Mutational analysis of a nanobody designed against a plasmid stabilization protein

The target is a plasmid stabilization protein from the Patescibacteria group. Its binding site combines an N-terminal strand with the helices that follow, offering backbone hydrogen-bonding groups beside a mixture of aliphatic and polar side chains.

The target sequence, which may be one domain of the protein, is: MILRITKKASKKISKLETSISKQISIEILKLSQNPYSSQSKKLQSTENKYRIRIGSFRVIYKIDTQNKIISILRVADRKDIYRG

The starting nanobody (VHH) is: EVQLVESGGGLVQPGGSLRLSCAASGRISDFNFMAWYRQAPGKGRELVAGIVLRHAIIYADSVKGRFTISRDNAKNTLYLQMNSLRPEDTAVYYCVATDPDTDDFEFGNSDSYKYWGQGTLVTVSS

Backbone model:
């Protein structure tokens, strides 16, 4: 799959503590190779958005199956994902 | 501007080893995506090994278990350790990196890498 990463997500990952940053990067690579992980949860059926849990953080991503694109939209602390 | 300079290529017999180095003019830790690509005569560019988001590593199936990508932030250098070399590994090897200012990256597409080294020739022959 084609991997896309927003500036917001990339910058967040780079500022995290090294061990969690590494863990998140490894899981993102796994998703780009196989986007249908058993640990993924679908957030919105109409927008094809998913999340994967990594420690206290969540990676929010979107799948475009027709164009074979996975887009990493956000990396956030668990408590912040459902605000607003 | 980023400059990438490869070294360590040469002539080696089948089964031999080489270590490629890529010296970078910018801080190597600033690149989200770096990789080694190769191009054999008459063939397209092929991903050999990559570092994704500074930490995650991928290898082409043809080199898994034989090649090891690494980087040394203190020496500002990306490495490719090549063991158990085969004639099919003969190619020009390129060190590549994305633009640190870009967010979008098409993994596995050579056009996604803005910065390319000059290449170093690896010849595996008896």
């Amino acid at each position: 799959m084609i991997l896309r990463i927003t500036k917001k997500a990339s910058k967040k990952i780079s500022k995290l503590e090294t061990s969690i940053s590494k863990q998140i990067s490894i899981e993102i690579l796994k998703l780009s190779q196989n986007p249908y992980s058993s640990q993924s949860k679908k957030l919105q059926s109409t927008e094809n958005k998913y999340r994967i849990r990594i420690g206290s953080f969540r990676v929010i991503y979107k799948i475009d199956t027709q164009n074979k694109i996975i887009s990493i939209l956000r990396v956030a602390d668990r408590k912040d994902i459902y605000r607003g | 501007e980023v400059q990438l300079v490869e070294s360590g290529g040469g002539l080696v017999q089948p089964g031999g080893s080489l270590r490629l180095s890529c010296a970078a003019s910018g801080r190597i830790s600033d690149f989200n995506f770096m990789a080694w690509y190769r191009q054999a005569p008459g063939k397209g560019r092929e991903l050999v090994a990559g570092i994704v988001l500074r930490h995650a590593i991928i290898y082409a199936d043809s080199v898994k278990g034989r090649f090891t990508i690494s980087r040394d932030n203190a020496k500002n250098t990306l490495y490719l350790q090549m063991n158990s070399l085969r004639p099919e590994d003969t190619a020009v090897y390129y060190c590549v990196a994305t633009d640190p200012d870009t967010d979008d990256f098409e993994f596995g597409n050579s056009d996604s890498y803005k910065y390319w080294g000059q290449g170093t020739l690896v010849t595996v022959s008896s």

Residues are numbered sequentially along each chain, not by an antibody convention. All structures and outcomes described here are computed predictions, and none has been checked by experiment.

Initially, the binder's CDR2 loop lies against target helix residues from Ser21 to Leu29, CDR1 meets target Ile5 and Ser10, and CDR3 reaches target Ile2 and Lys7. Every mutation is in the binder, and each mutant is compared with the parent sequence, meaning the best design up to that point.

The first mutant combines Ala56→Trp with Ile57→Trp in CDR2 and is predicted to bind far more weakly. Ala56 originally nestles against target Ser25, Ile26 and Leu29, while Ile57 only grazes that leucine. The mutant cannot be placed reliably on the target. Crowding by the indole rings is plausible, but neither mutation can be blamed individually.

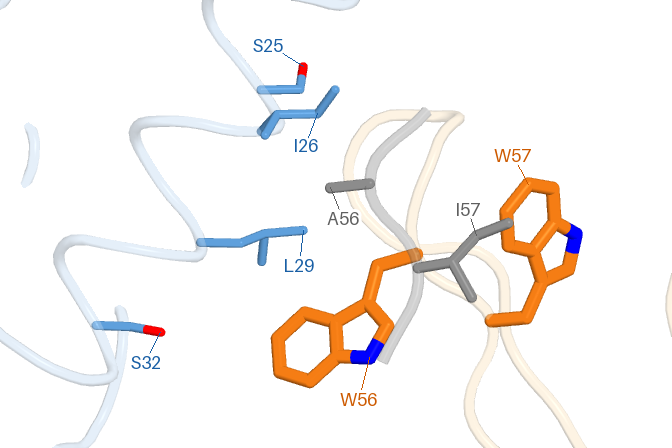
Ala56→Trp and Ile57→Trp are shown with old side chains in gray, new ones in orange, and target Ser25, Ile26, Leu29 and Ser32 in blue. Here and below, any dashes link polar atoms that lie close in one sampled model; a bond that most other predictions lack is treated as absent in the text.

Pairing His55→Trp with Ala56→Val is expected to reduce affinity. Trp55 keeps the histidine's contacts with target Ser21 and Lys22, hydrogen-bonds to that serine, and also reaches target Thr18 and Ser25. However, Val56 loses target Ile26, and the backbone hydrogen bond from binder Leu53 to target Ser25 disappears. The larger pair may keep the loop from seating closely.

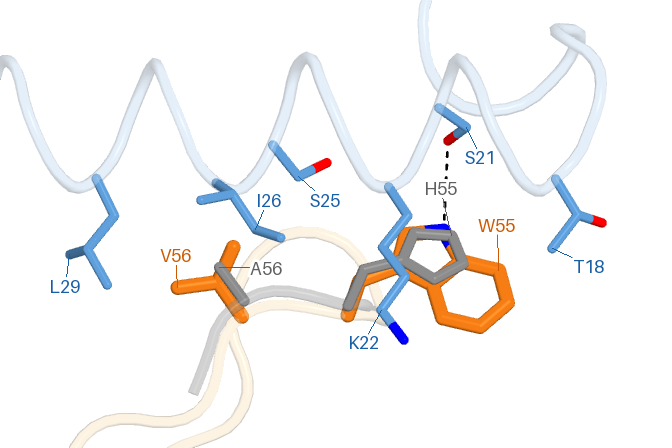
His55→Trp and Ala56→Val appear with target Thr18, Ser21, Lys22, Ser25, Ile26 and Leu29.

With Leu53→Asp, the nanobody is predicted to bind much more weakly. The leucine rests against target Ile5, Ser25 and Ile28, whereas the aspartate mutant has no dependable bound arrangement. The likely cause is the cost of stripping water from a carboxylate to place it in a largely hydrophobic patch.

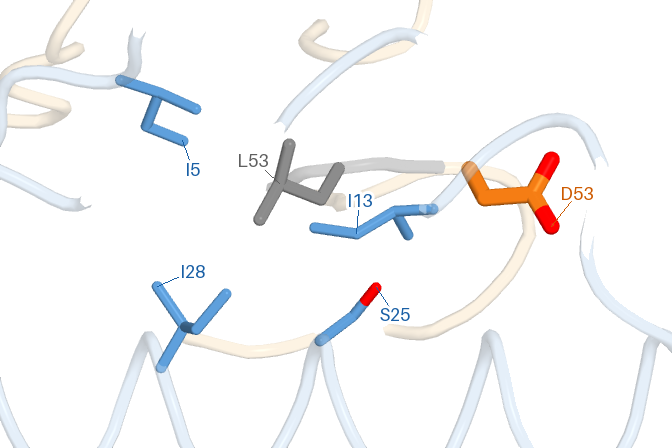
Leu53→Asp is overlaid on the parent's pose, with target Ile5, Ile13, Ser25 and Ile28.

Val52→Ser and His55→Thr together are expected to reduce affinity. Val52 lightly brushes target Leu3, Ser25 and Leu29, and His55 lies against target Ser21 and Lys22. Both replacements offer less surface for packing, although the modelled complex is too uncertain to show what either does.

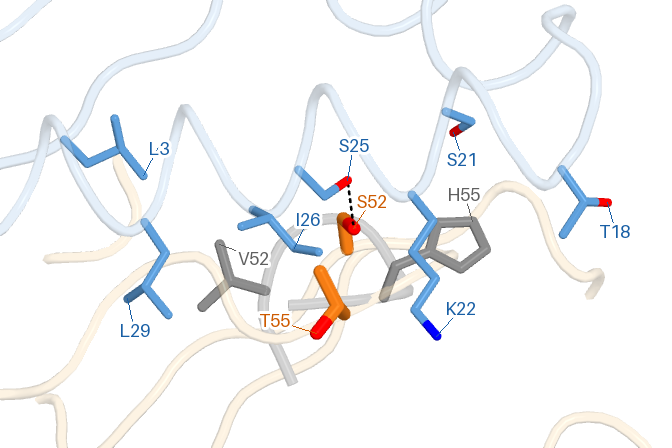
Val52→Ser and His55→Thr are drawn with target residues including Leu3, Ser21, Lys22, Ser25 and Leu29.

In CDR1, Phe33→Asn gives a mutant predicted to bind more weakly. The phenyl ring covers target Ile5, but asparagine makes no lasting contact, presumably because it is too short and polar for this aliphatic surface.

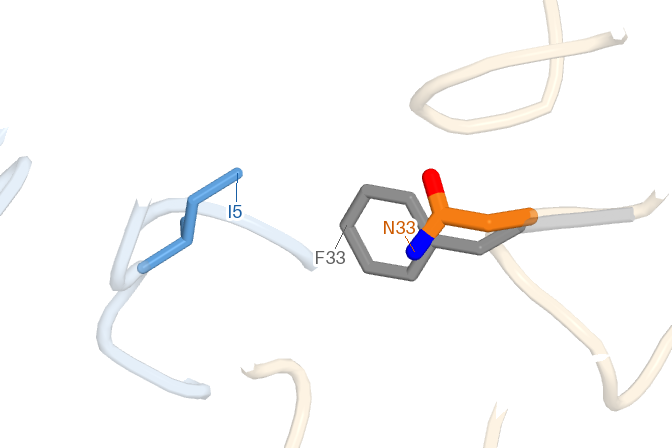
Phe33→Asn is shown beside target Ile5.

Combining Phe33→Asn with Glu106→Ala in CDR3 is also expected to reduce affinity. Asn33 again fails to engage, and Ala106 trades the glutamate's packing against target Ile2 for glancing contact with target Ile2, Leu3 and Arg4. Because Phe33→Asn is unfavorable alone, the alanine's contribution remains unclear.

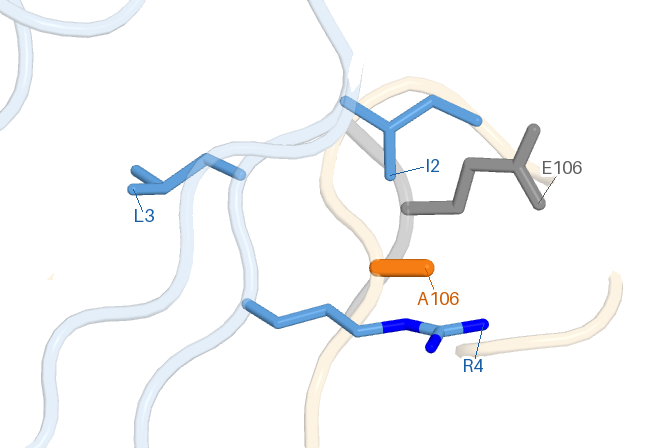
Glu106→Ala appears with target Ile2, Leu3 and Arg4.

Glu106→Asp leaves predicted affinity essentially unchanged. The shorter acid still lies against target Ile2, which suggests some latitude in side-chain length. The starting design remains the parent sequence.

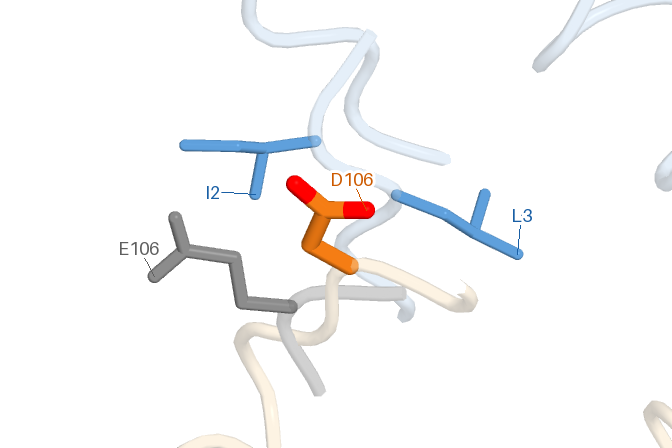
Glu106→Asp is drawn beside target Ile2 and Leu3.

The CDR2 mutation Ile58→Asn is expected to enhance affinity. Both side chains contact target Leu29. Elsewhere, binder Leu53 gains contact with target Ser10, while binder Asn32 loses its hydrogen bond to that serine. These shifts suggest a small repositioning but do not clearly explain the gain. Asn58 is carried forward.

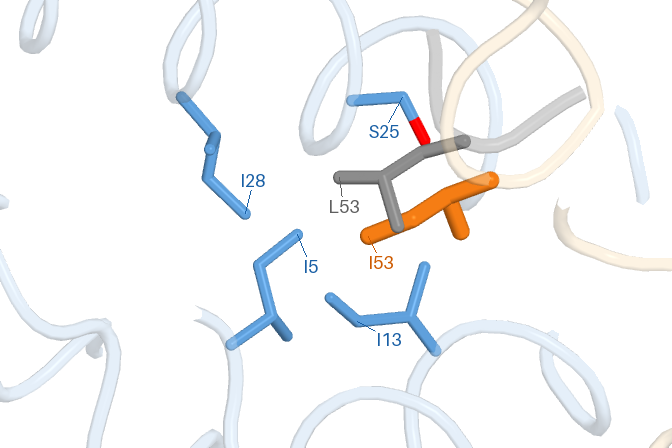
Ile58→Asn is shown with target Leu29 and Gln33.

On this new parent sequence, Asp101→Asn in CDR3 is predicted to make little difference to binding and is not retained. Either residue forms a backbone hydrogen bond with target Lys7, so the negative charge appears dispensable.

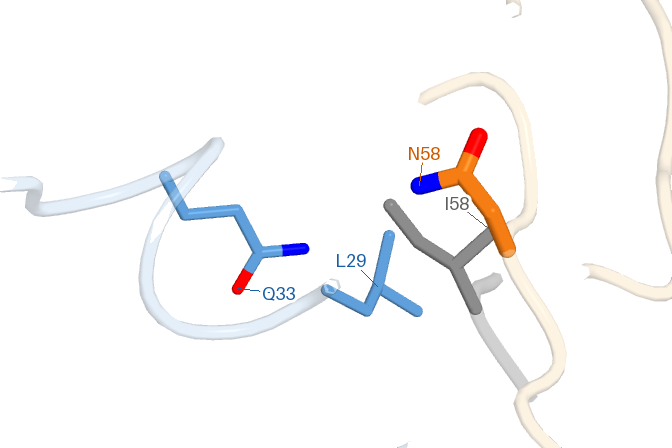
Asp101→Asn appears with target Lys7 and Lys11.

The His55→Ser mutant is predicted to bind more weakly. Serine keeps contact with target Lys22 but loses target Ser21, suggesting that it is too small to span the helix surface covered by the imidazole ring.

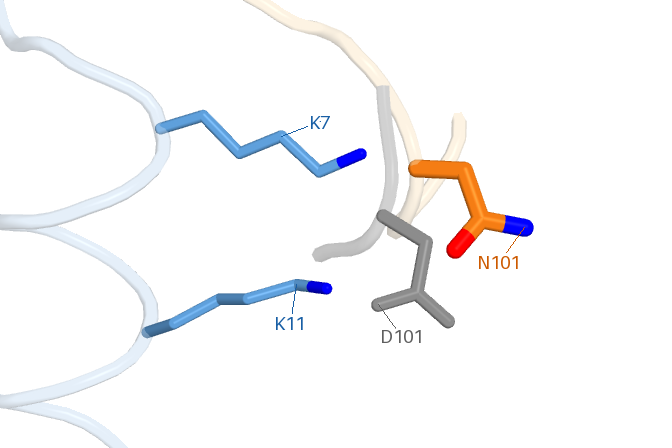
His55→Ser is drawn with target Thr18, Ser21, Lys22 and Ser25.

Introducing Phe107→Tyr and Tyr113→Phe into CDR3 is expected to enhance affinity. Like the phenylalanine before it, Tyr107 rests against target Leu3 and shares a main-chain hydrogen bond with it. Position 113 has no persistent target contact in either form. The contacts therefore neither explain the gain nor assign it to one mutation, and both join the parent sequence.

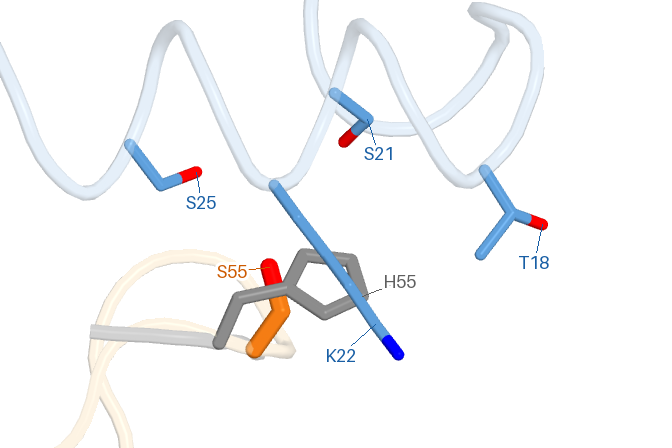
Phe107→Tyr and Tyr113→Phe are shown with target Leu3.

With Asp103→Gly, predicted affinity stays about the same, and the aspartate is kept. In the current parent sequence Asp103 only skims target Ile5 and Lys7, and glycine still skims the lysine, so the side chain probably contributes little.

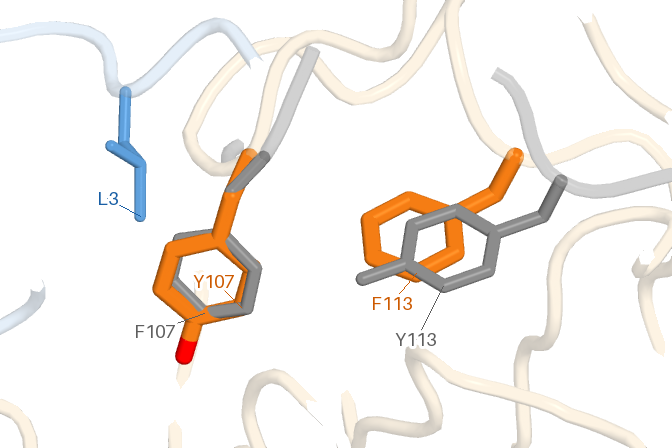
Asp103→Gly appears beside target Lys7.

Phe105→Met, also in CDR3, yields a mutant predicted to bind more tightly. The main-chain hydrogen bond with target Ile5 persists, and the changes arise elsewhere. Binder Phe33 gains target Leu3, binder Val52 settles against target Leu29, and binder His55 hydrogen-bonds to target Ser21, although binder Tyr107 loses its packing against target Leu3. A flexible methionine may let the loops seat better than a rigid ring does. Met105 is carried forward.

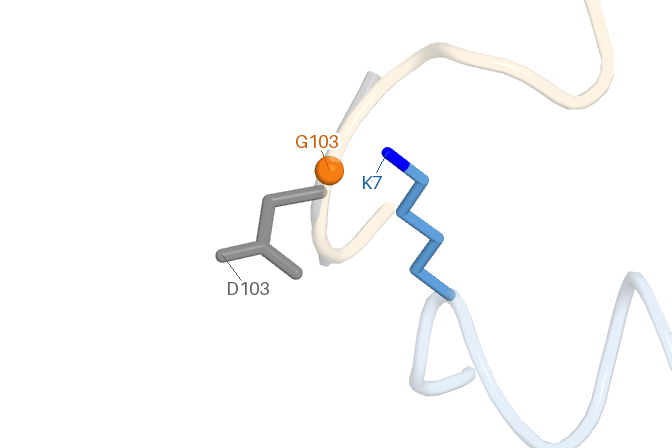
Phe105→Met is drawn with target Ile5, Lys7 and Ser10.

Repeated in this background, Phe33→Asn is again expected to reduce affinity. The ring's contacts with target Leu3 and Ile5 vanish. In CDR2, Val52 and Arg54 part from target Leu29 and Ser14 respectively, and His55 loses its hydrogen bond to target Ser21. New packing of binder Met105 against target Ile5 apparently cannot compensate. Phe33 may thus also help to position CDR2.

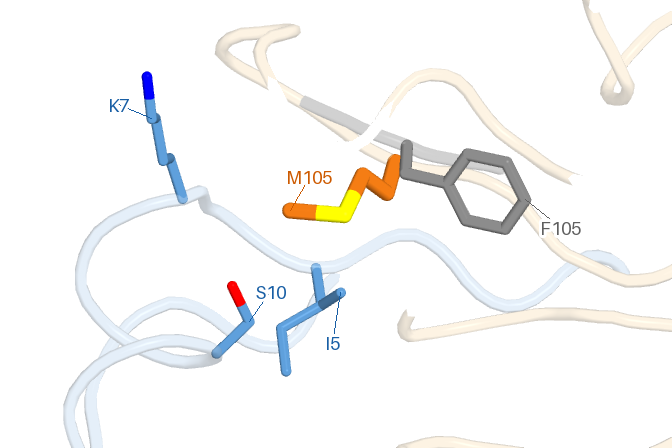
Phe105→Met is shown with target Ile5, Lys7 and Ser10.



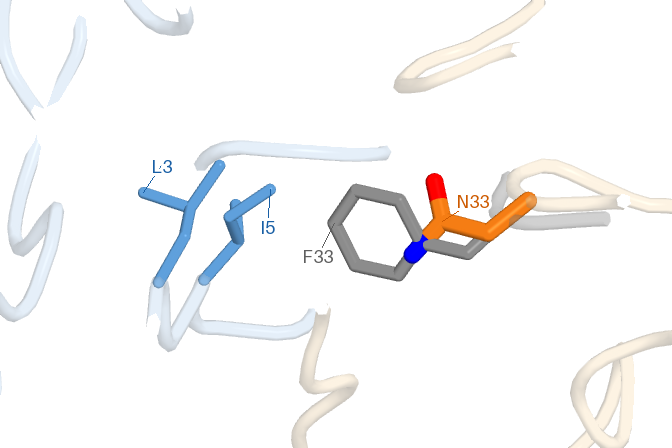
Phe33→Asn is shown with target Leu3 and Ile5.

The Tyr107→Met mutant is predicted to bind more weakly. Methionine preserves the main-chain hydrogen bond to target Leu3 and adds packing there, while binder Leu53 gains target Ser10 and Ile13, and binder Met105 gains target Ile5. Yet binder Phe33 loses target Leu3 and Ile5, and binder Val52 loses target Leu29. The aromatic ring may support an arrangement that matters more than the added contacts.

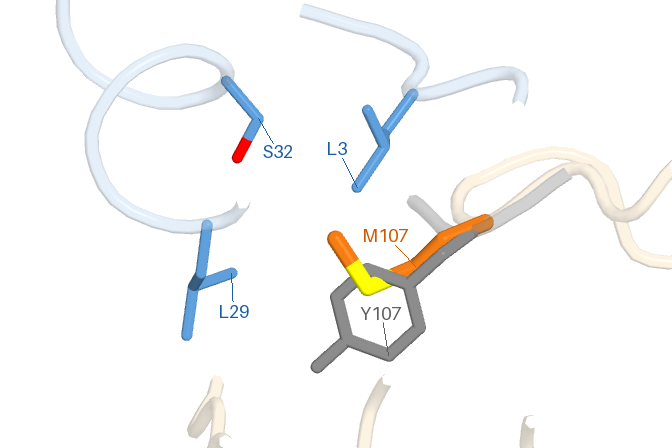
Tyr107→Met appears with target Leu3, Leu29 and Ser32.

The best design overall carries Ile58→Asn, Phe105→Met, Phe107→Tyr and Tyr113→Phe. It is predicted to bind far more tightly than the starting nanobody, with moderate confidence in the modelled interface.

Its sequence is: EVQLVESGGGLVQPGGSLRLSCAASGRISDFNFMAWYRQAPGKGRELVAGIVLRHAINYADSVKGRFTISRDNAKNTLYLQMNSLRPEDTAVYYCVATDPDTDDMEYGNSDSFKYWGQGTLVTVSS

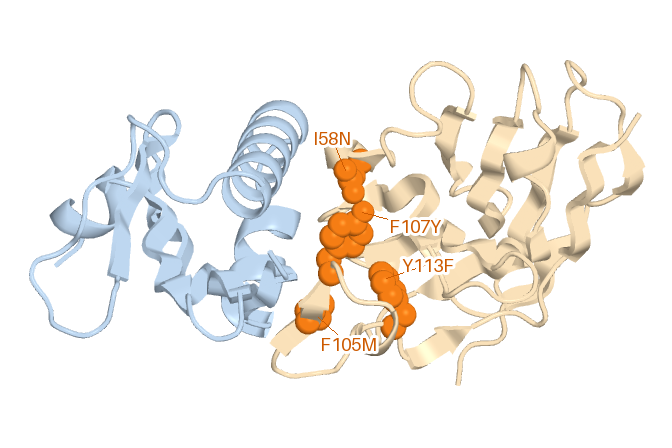
The final complex is shown with the target in pale blue, the binder in pale orange, and side chains that differ from the start as orange spheres.

Taken together, the predictions favor a binder that pairs its CDR3 backbone, at positions 103, 105 and 107, with target Lys7, Ile5 and Leu3, while covering the adjoining hydrophobic surface. That cover comes from an aromatic Phe33 over target Leu3 and Ile5, and from Leu53 against target Ile5 and Ile28. Along the helix, they favor histidine at binder position 55, a small alanine at 56 and asparagine at 58. In CDR3 they prefer methionine at 105 and an aromatic ring at 107, with tyrosine there favored in combination with Phe113, whereas the charges at 101 and 103 seem individually optional and either acid serves at 106. They argue against charge or β-branching at 53, small polar residues at 33 or 55 and, on the evidence of paired mutations only, extra bulk across 55 to 57.